Substitutions in a minibinder against a Listeria helix-turn-helix protein

The target is a helix-turn-helix type 11 domain-containing protein from Listeria.

Target sequence: MEEKTITELAKELGVSRQAIYKRVNQLPTTLSPKKVDGVYKLNVDAIRFIKNSVNQIDNESDNQVDTEVDRLSQQIQDLKEDKIQLNEQLKTKDKQLETMQKLVDQQQQLLLKEQQKKSIILRRSKK

Starting binder sequence: SKKKKKILLKIFEELISEDKEQLQQLKMQLRKIQRTKRNNEKLSGKSPPNKPVSKPLLQIFEDQIQESEEEIKKIEKKIEKAEEELKKSKKSS

Modelled complex:
Amino acid sequence: MEEKTITELAKELGVSRQAIYKRVNQLPTTLSPKKVDGVYKLNVDAIRFIKNSVNQIDNESDNQVDTEVDRLSQQIQDLKEDKIQLNEQLKTKDKQLETMQKLVDQQQQLLLKEQQKKSIILRRSKK
Amino acid sequence: SKKKKKILLKIFEELISEDKEQLQQLKMQLRKIQRTKRNNEKLSGKSPPNKPVSKPLLQIFEDQIQESEEEIKKIEKKIEKAEEELKKSKKSS
């Protein structure tokens, strides 16, 4: 490998010069471009580092899709669990309402029976 | 796995719709509980002798109403968050 300008490396890798500049800014200080004959050039180690970084961007894009799929799968599972809990709550609330109405009906029947007893007693005492 | 992402997005959207339907059912149950409480309050005012319908019984209806209102708010927030995540996932594809 030979030293290359940023423009030469961008052309070789098929990427924009801006993409190369971004990677150059991430280089350790020891790998920074050096001015040779009035032109800044990247040494062999810097070029190797940048080539590995560009390859990781391609793998990173595939990994982002897989990460998004995993995230969606977890959210789907969470919604399924919420649905099960919602169904159980609906059934429980229906049973509770039924029970509460039966208790009210029983109380009302007891009050009616007490009312009937008082009416009979009052009739007998008056005569 | 672009095809797999598309399938999961469709499933996610359908589950959100199902949660919205269940939320409507919970809201209908809340209305039923509220109506039952009101009907029993009216009977308390018309019940001779001068014994109203049990206040503890009416308090149980009120506790159930409060519990259902809290659960409805919780579910509404979860659906809102799920809809935001659906928008983000569609935008990135």

All structures and binding effects described here are computed, and none is measured.

1. Do p.Lys4Glu, p.Ser54Lys and p.Ile60Leu leave the binder's predicted affinity intact? Yes, it is about the same. In the binder's first helix, Glu4 rests on target Val69 as lysine does, and in its second, Leu60 preserves the contact with target Met100. Position 54, in the connecting loop, gives up only a glancing touch. The starting sequence remains the working design.

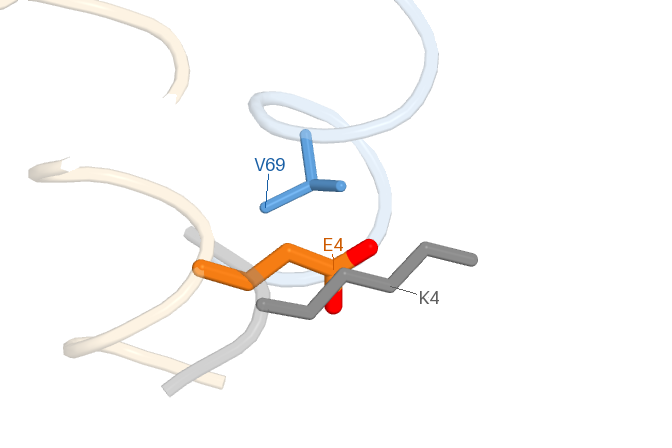
The p.Lys4Glu site beside target Val69, with the old side chain gray, the new one orange and target residues blue. The close-ups each come from a single predicted structure, whose polar contacts are dashed; a bond that most other predictions lack is treated as absent in the text.

2. Do p.Leu8Lys, p.Thr36Arg and p.Gln64Pro help or harm predicted binding? Neither, really. Binder Lys8 covers target Val69, Leu72 and Ile76 as leucine does, probably using its hydrocarbon stem, and hydrogen-bonds to Ser73. Further along the first helix, Arg36 settles against target Leu97, while second-helix Pro64 loses a hydrogen bond to target Gln96. None is kept.

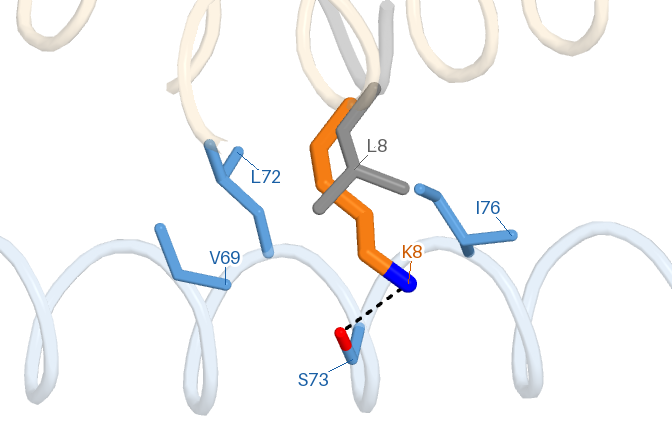
The p.Leu8Lys site with target Val69, Leu72, Ser73 and Ile76.

3. Do p.Asn39Arg, p.Ala82Tyr and p.Lys90Glu improve predicted binding? Yes, it goes up. Late in the binder's first helix, Asn39 has no lasting contact, whereas the longer, positive arginine lies on target Val104, forms a salt bridge with Asp105 and hydrogen-bonds to Gln108. In the second helix, Tyr82 leans on target Leu79, which alanine only grazes, and hydrogen-bonds to target Asp82. Binder position 90 stays clear. Longer reach plausibly explains the gain, though the credit cannot be divided. All three enter the working design.

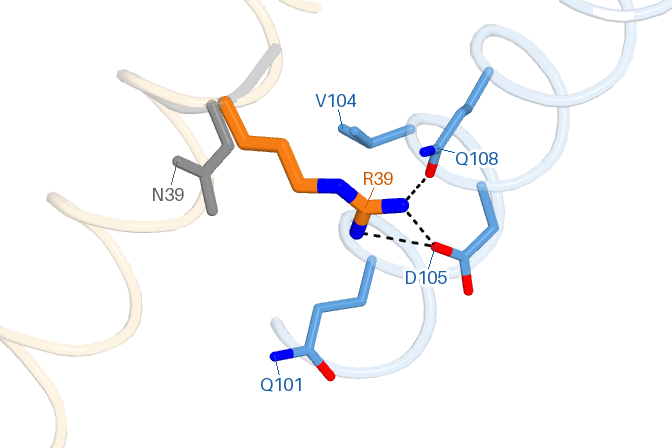
The p.Asn39Arg site with target Gln101, Val104, Asp105 and Gln108, the old binder overlaid on the new pose.

4. Suppose p.Leu43Ile were present: would predicted binding be poorer? No, about as good as before. Near the end of the binder's first helix, isoleucine meets target Gln107 and Gln108 just as leucine does, suggesting that either branching pattern fits. The working design retains leucine.

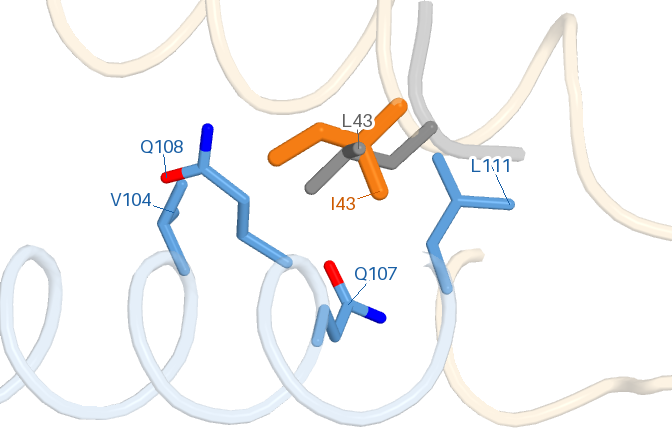
The p.Leu43Ile site with target Val104, Gln107, Gln108 and Leu111.

5. Does predicted affinity hold up under p.Lys2Arg, p.Glu18Ile and p.Asp19Asn? No, it drops sharply. All lie in the binder's first helix. Ile18 touches target Leu79 but, being uncharged, cannot preserve glutamate's salt bridge to Lys83. Binder Arg2 loses target Val65, and position 19 remains marginal. The binder also shifts, its Leu8 leaving target Leu72 and Ile76. The missing charge pair may contribute, but it is not tested alone. The set is dropped.

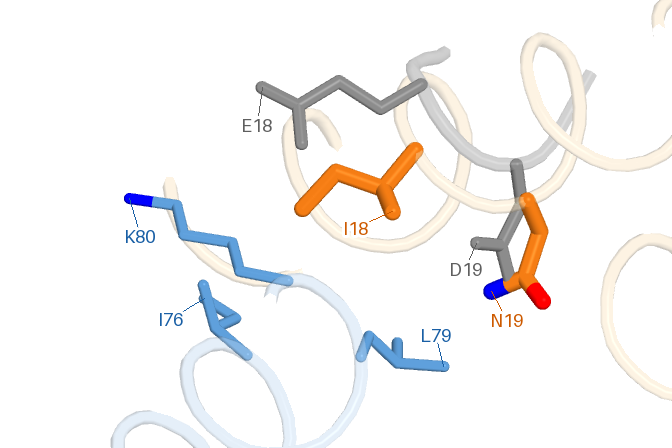
The p.Glu18Ile and p.Asp19Asn sites with target Ile76, Leu79 and Lys80, the old binder overlaid on the new pose.

6. Are p.Leu15Ile, p.Ile33Val and p.Tyr82Lys predicted to help or harm binding? They harm it. In the binder's first helix, Ile15 keeps target Leu79 and Lys80 but misses Ile76, while Val33 still meets Leu97. Binder Lys82 stays on target Leu79 without tyrosine's hydrogen bond to Asp82, and binder Gln29 loses its hydrogen bond to target Asp94. These losses may add up, and the working design stands.

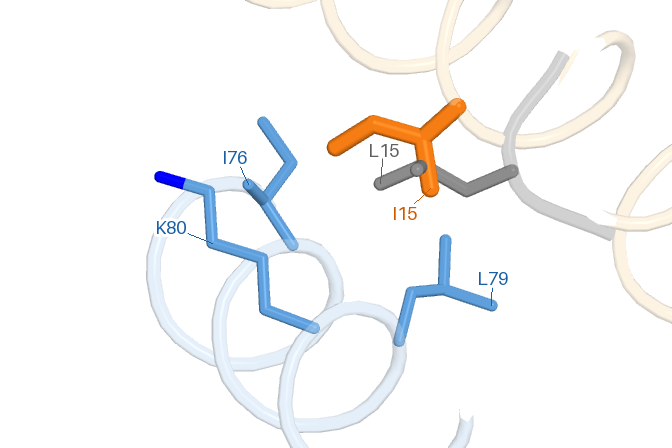
The p.Leu15Ile site with target Ile76, Leu79 and Lys80.

7. Do p.Leu43Met, p.Leu57Gly and p.Glu85Asp make the modelled binding stronger? No, it weakens. Binder Met43 holds target Gln108 but loses Gln107. In the second helix, Gly57 has no side chain to replace leucine's contact with target Leu103, and glycine also tends to loosen helices. The shorter Asp85 hydrogen-bonds to target Gln75 but lacks glutamate's salt bridge to Arg71. Any of these could contribute, and none is adopted.

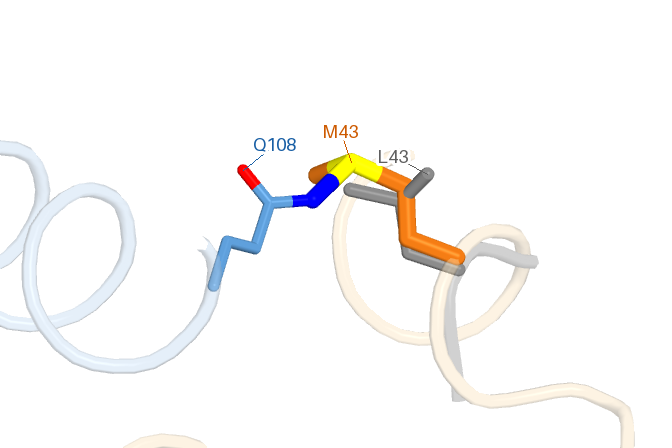
The p.Leu43Met site with target Gln108, the old binder overlaid on the new pose.

8. With p.Leu43Ile and p.Glu85Ile, would the binder be expected to bind more poorly? No, about as well as before. Binder Ile43 again meets target Gln107 and Gln108. Binder Ile85 stays against target Gln75 but forfeits the salt bridge to Arg71. That bridge therefore seems dispensable, and its loss is unlikely to explain design 7 alone. The working design is unchanged.

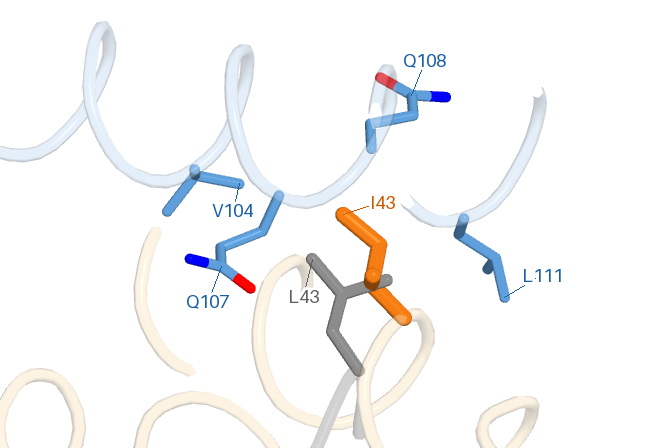
The p.Leu43Ile site in this design, with target Val104, Gln107, Gln108 and Leu111.

9. Does p.Leu43Val leave predicted affinity intact? No, it falls. Binder Val43 has no stable hold on target Gln107 or Gln108, and nearby binder Arg39 loses target Val104 and Asp105. New contacts from the binder's loop evidently do not compensate. Since isoleucine is tolerated, valine is probably just too short. Leucine stays.

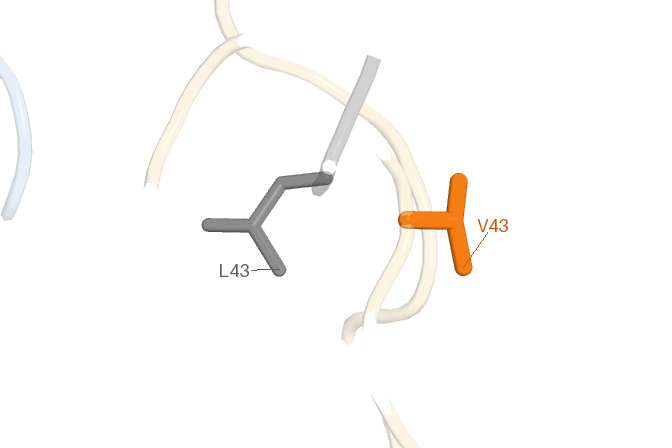
The p.Leu43Val site, with no target residue near enough to draw and the old binder overlaid on the new pose.

10. Do p.Ser1Asp and p.Gln29Glu help or harm predicted binding? They harm it greatly, and no reliable bound arrangement emerges. In the working design, the backbone of the binder's terminal Ser1 hydrogen-bonds to target Asp66, while Gln29, in the first helix, hydrogen-bonds to target Asp94 and the backbone of Leu90. Each substitution puts a negative charge near an aspartate, so repulsion is plausible but unconfirmed. Both are discarded.

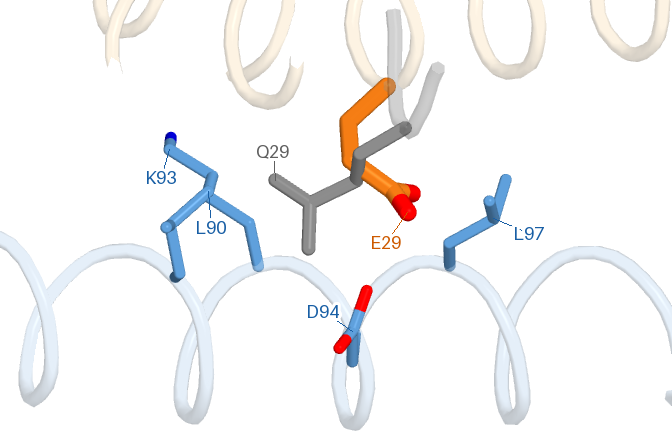
The p.Gln29Glu site with target Leu90, Lys93, Asp94 and Leu97.

11. Do p.Gln22Tyr and p.Thr36Tyr raise predicted affinity? No, it is far lower, and the binder cannot be placed with confidence. On the working design's first helix, Gln22 lies against target Lys83 and Leu86 and hydrogen-bonds to Asn87, while Thr36 meets target Gln101. Rigid aromatic rings may crowd these sites, though either substitution could be responsible. Neither is retained.

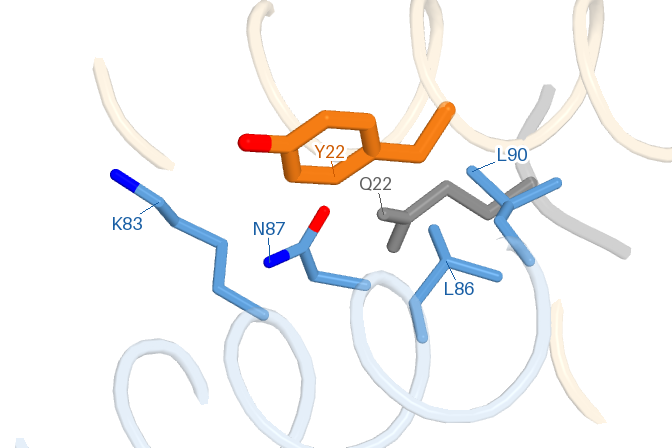
The p.Gln22Tyr site with target Lys83, Leu86, Asn87 and Leu90.

12. Suppose p.Phe12Asn and p.Gln29Ile were present: would this be a poorer binder in the model? No, a better one. In the binder's first helix, Phe12 spreads over target Leu72, Gln75, Ile76 and Leu79. The smaller asparagine covers less but hydrogen-bonds to Gln75 and the backbone of Leu72, and binder Ile16 now meets target Leu79. Binder Ile29 gives up glutamine's hydrogen bonds yet stays against target Lys93, whose long stem may suit a nonpolar neighbor. Both join the working design.

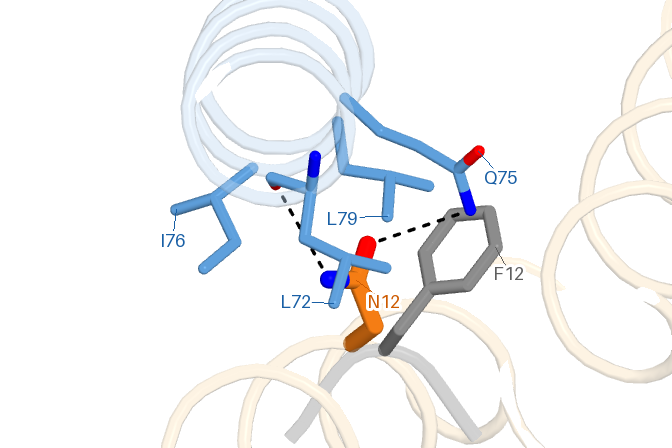
The p.Phe12Asn site with target Leu72, Gln75, Ile76 and Leu79.

13. Does the reversal p.Asn12Phe leave predicted affinity intact? Yes, it barely changes. The binder's ring regains its broad contact with target Leu72, Gln75, Ile76 and Leu79 in exchange for asparagine's hydrogen bonds. The two options appear equivalent, which points to p.Gln29Ile as the likely source of the gain in design 12. The working design keeps Asn12.

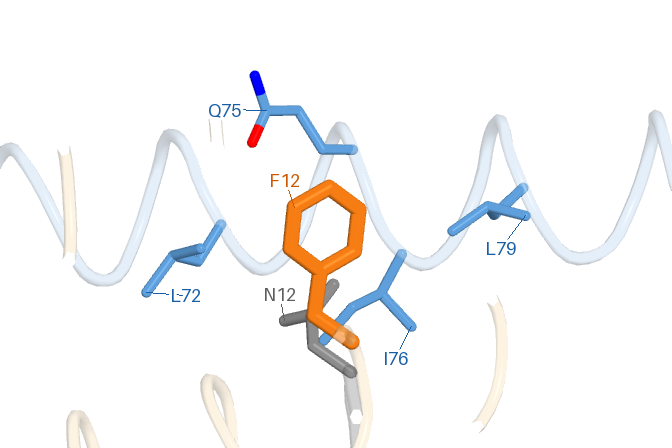
The p.Asn12Phe site with target Leu72, Gln75, Ile76 and Leu79.

14. Are p.Ile16Thr, p.Val53Phe and p.Glu85Leu predicted to help or harm binding? They harm it severely. The smaller, more polar binder Thr16 loses target Leu79, while Phe53 in the loop gains target Val104 and Gln107. Binder Leu85 loses target Arg71 and only brushes Gln75. Because design 8 tolerates losing that salt bridge, uncovering Leu79 is a likelier suspect, although the contacts do not settle it. The set is left behind.

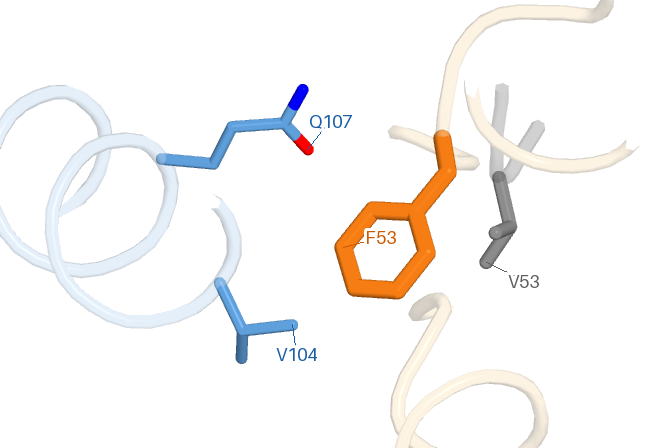
The p.Val53Phe site with target Val104 and Gln107.

15. Do p.Ile33Trp and p.Asn40Val improve predicted binding? No, it stays about the same. Binder Trp33 keeps isoleucine's contacts with target Leu97 and Met100, adds Gln96 and hydrogen-bonds to the backbone of Lys93. Binder Val40, on the same helix, meets target Val104 as asparagine does. Losses elsewhere, including binder Leu57 leaving target Leu103, may offset the gains. Neither is carried forward.

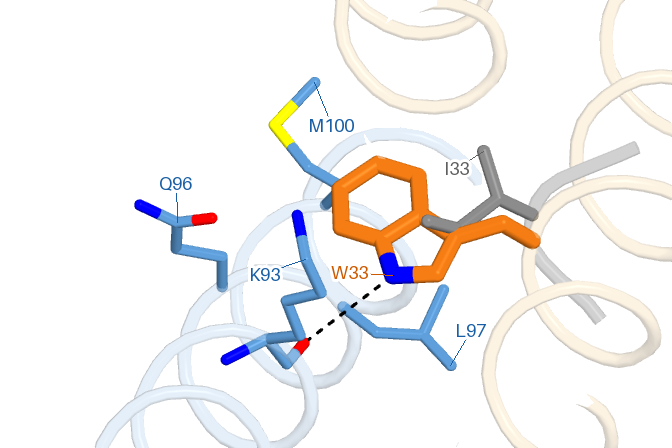
The p.Ile33Trp site with target Lys93, Gln96, Leu97 and Met100.

16. With p.Leu15Lys and p.Gln25Glu, would predicted binding be poorer? Yes, much poorer, with no dependable model of the complex. In the working design, first-helix Leu15 sits on target Ile76 and Leu79, and Gln25 on target Leu90. Placing charges against these hydrophobic residues may cost favorable interactions with water, but the two effects cannot be separated. The working design stands.

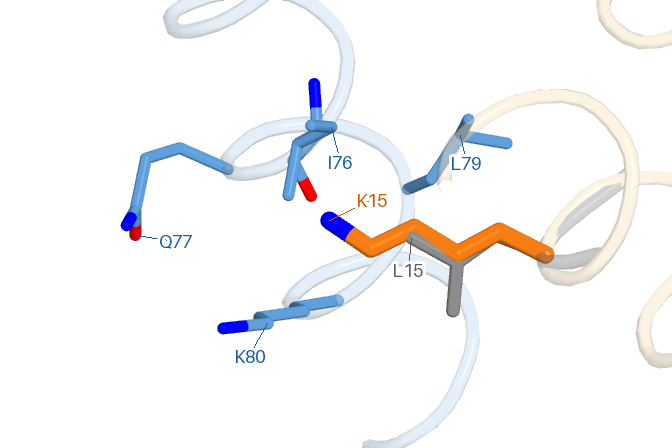
The p.Leu15Lys site with target Ile76, Gln77, Leu79 and Lys80, the variant overlaid on the earlier design's pose.

17. Does p.Ile33Met leave predicted affinity intact? It actually increases it. Binder Met33 preserves isoleucine's contacts with target Leu97 and Met100 and extends to Lys93 and Gln96. Binder Ile29 also gains target Leu97, and binder Phe61 gains target Leu103. Tryptophan reaches the same area without a net gain in design 15, so methionine's slim, flexible chain may fit better than sheer bulk. It enters the working design.

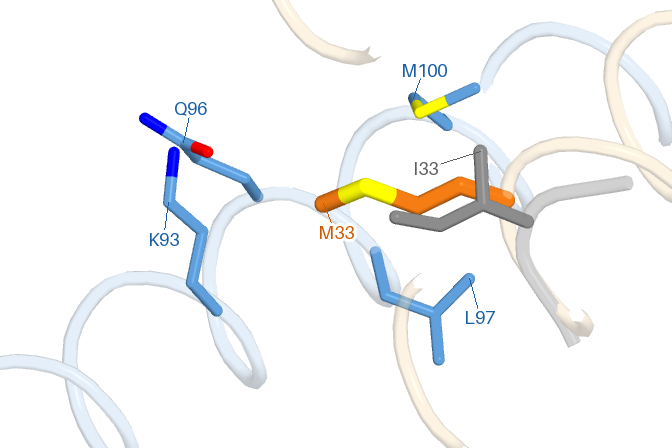
The p.Ile33Met site with target Lys93, Gln96, Leu97 and Met100.

Design 17 is the best overall and is predicted to bind far better than the start, with a confidently modelled interface. It carries p.Phe12Asn, p.Gln29Ile, p.Ile33Met, p.Asn39Arg, p.Ala82Tyr and p.Lys90Glu.

Final binder sequence: SKKKKKILLKINEELISEDKEQLQQLKMILRKMQRTKRRNEKLSGKSPPNKPVSKPLLQIFEDQIQESEEEIKKIEKKIEKYEEELKKSEKSS

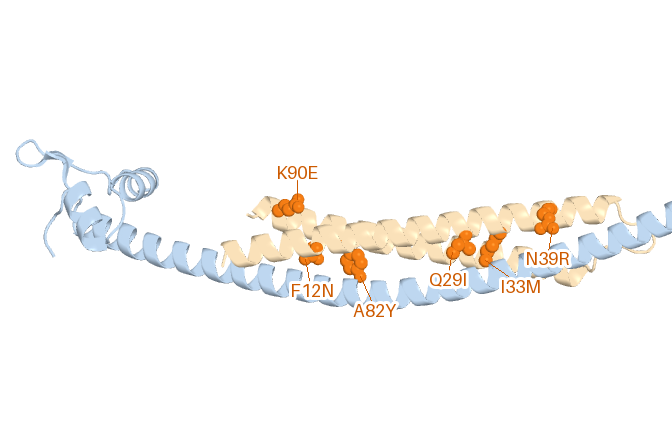
The final complex, with the target pale blue, the binder pale orange and side chains that differ from the start as orange spheres.

The predictions favor two binder helices covering the target's long hydrophobic stripe, from Val69 through Ile76, Leu79, Leu90, Leu97 and Met100 to Val104. On the binder, the clearest preferences are flexible methionine at 33, leucine or isoleucine at 43, and probably isoleucine at 29. Nonpolar Leu15, Ile16 and Leu57 appear worth keeping, while position 12 accepts phenylalanine or asparagine.

Along the stripe's edges, the models favor polar side chains with enough reach: binder Arg39 toward target Asp105, binder Tyr82 toward target Asp82, binder Glu18 toward target Lys83 and binder Gln22 toward target Asn87. None of these is tested alone, and the salt bridge to target Arg71 seems optional.

The predictions argue against shortening binder position 43 to valine. Less certainly, because the substitutions come in groups, they discourage acids facing target Asp66 or Asp94, charges at binder positions 15 and 25, aromatic rings at 22 and 36, and smaller side chains at 16 and 57.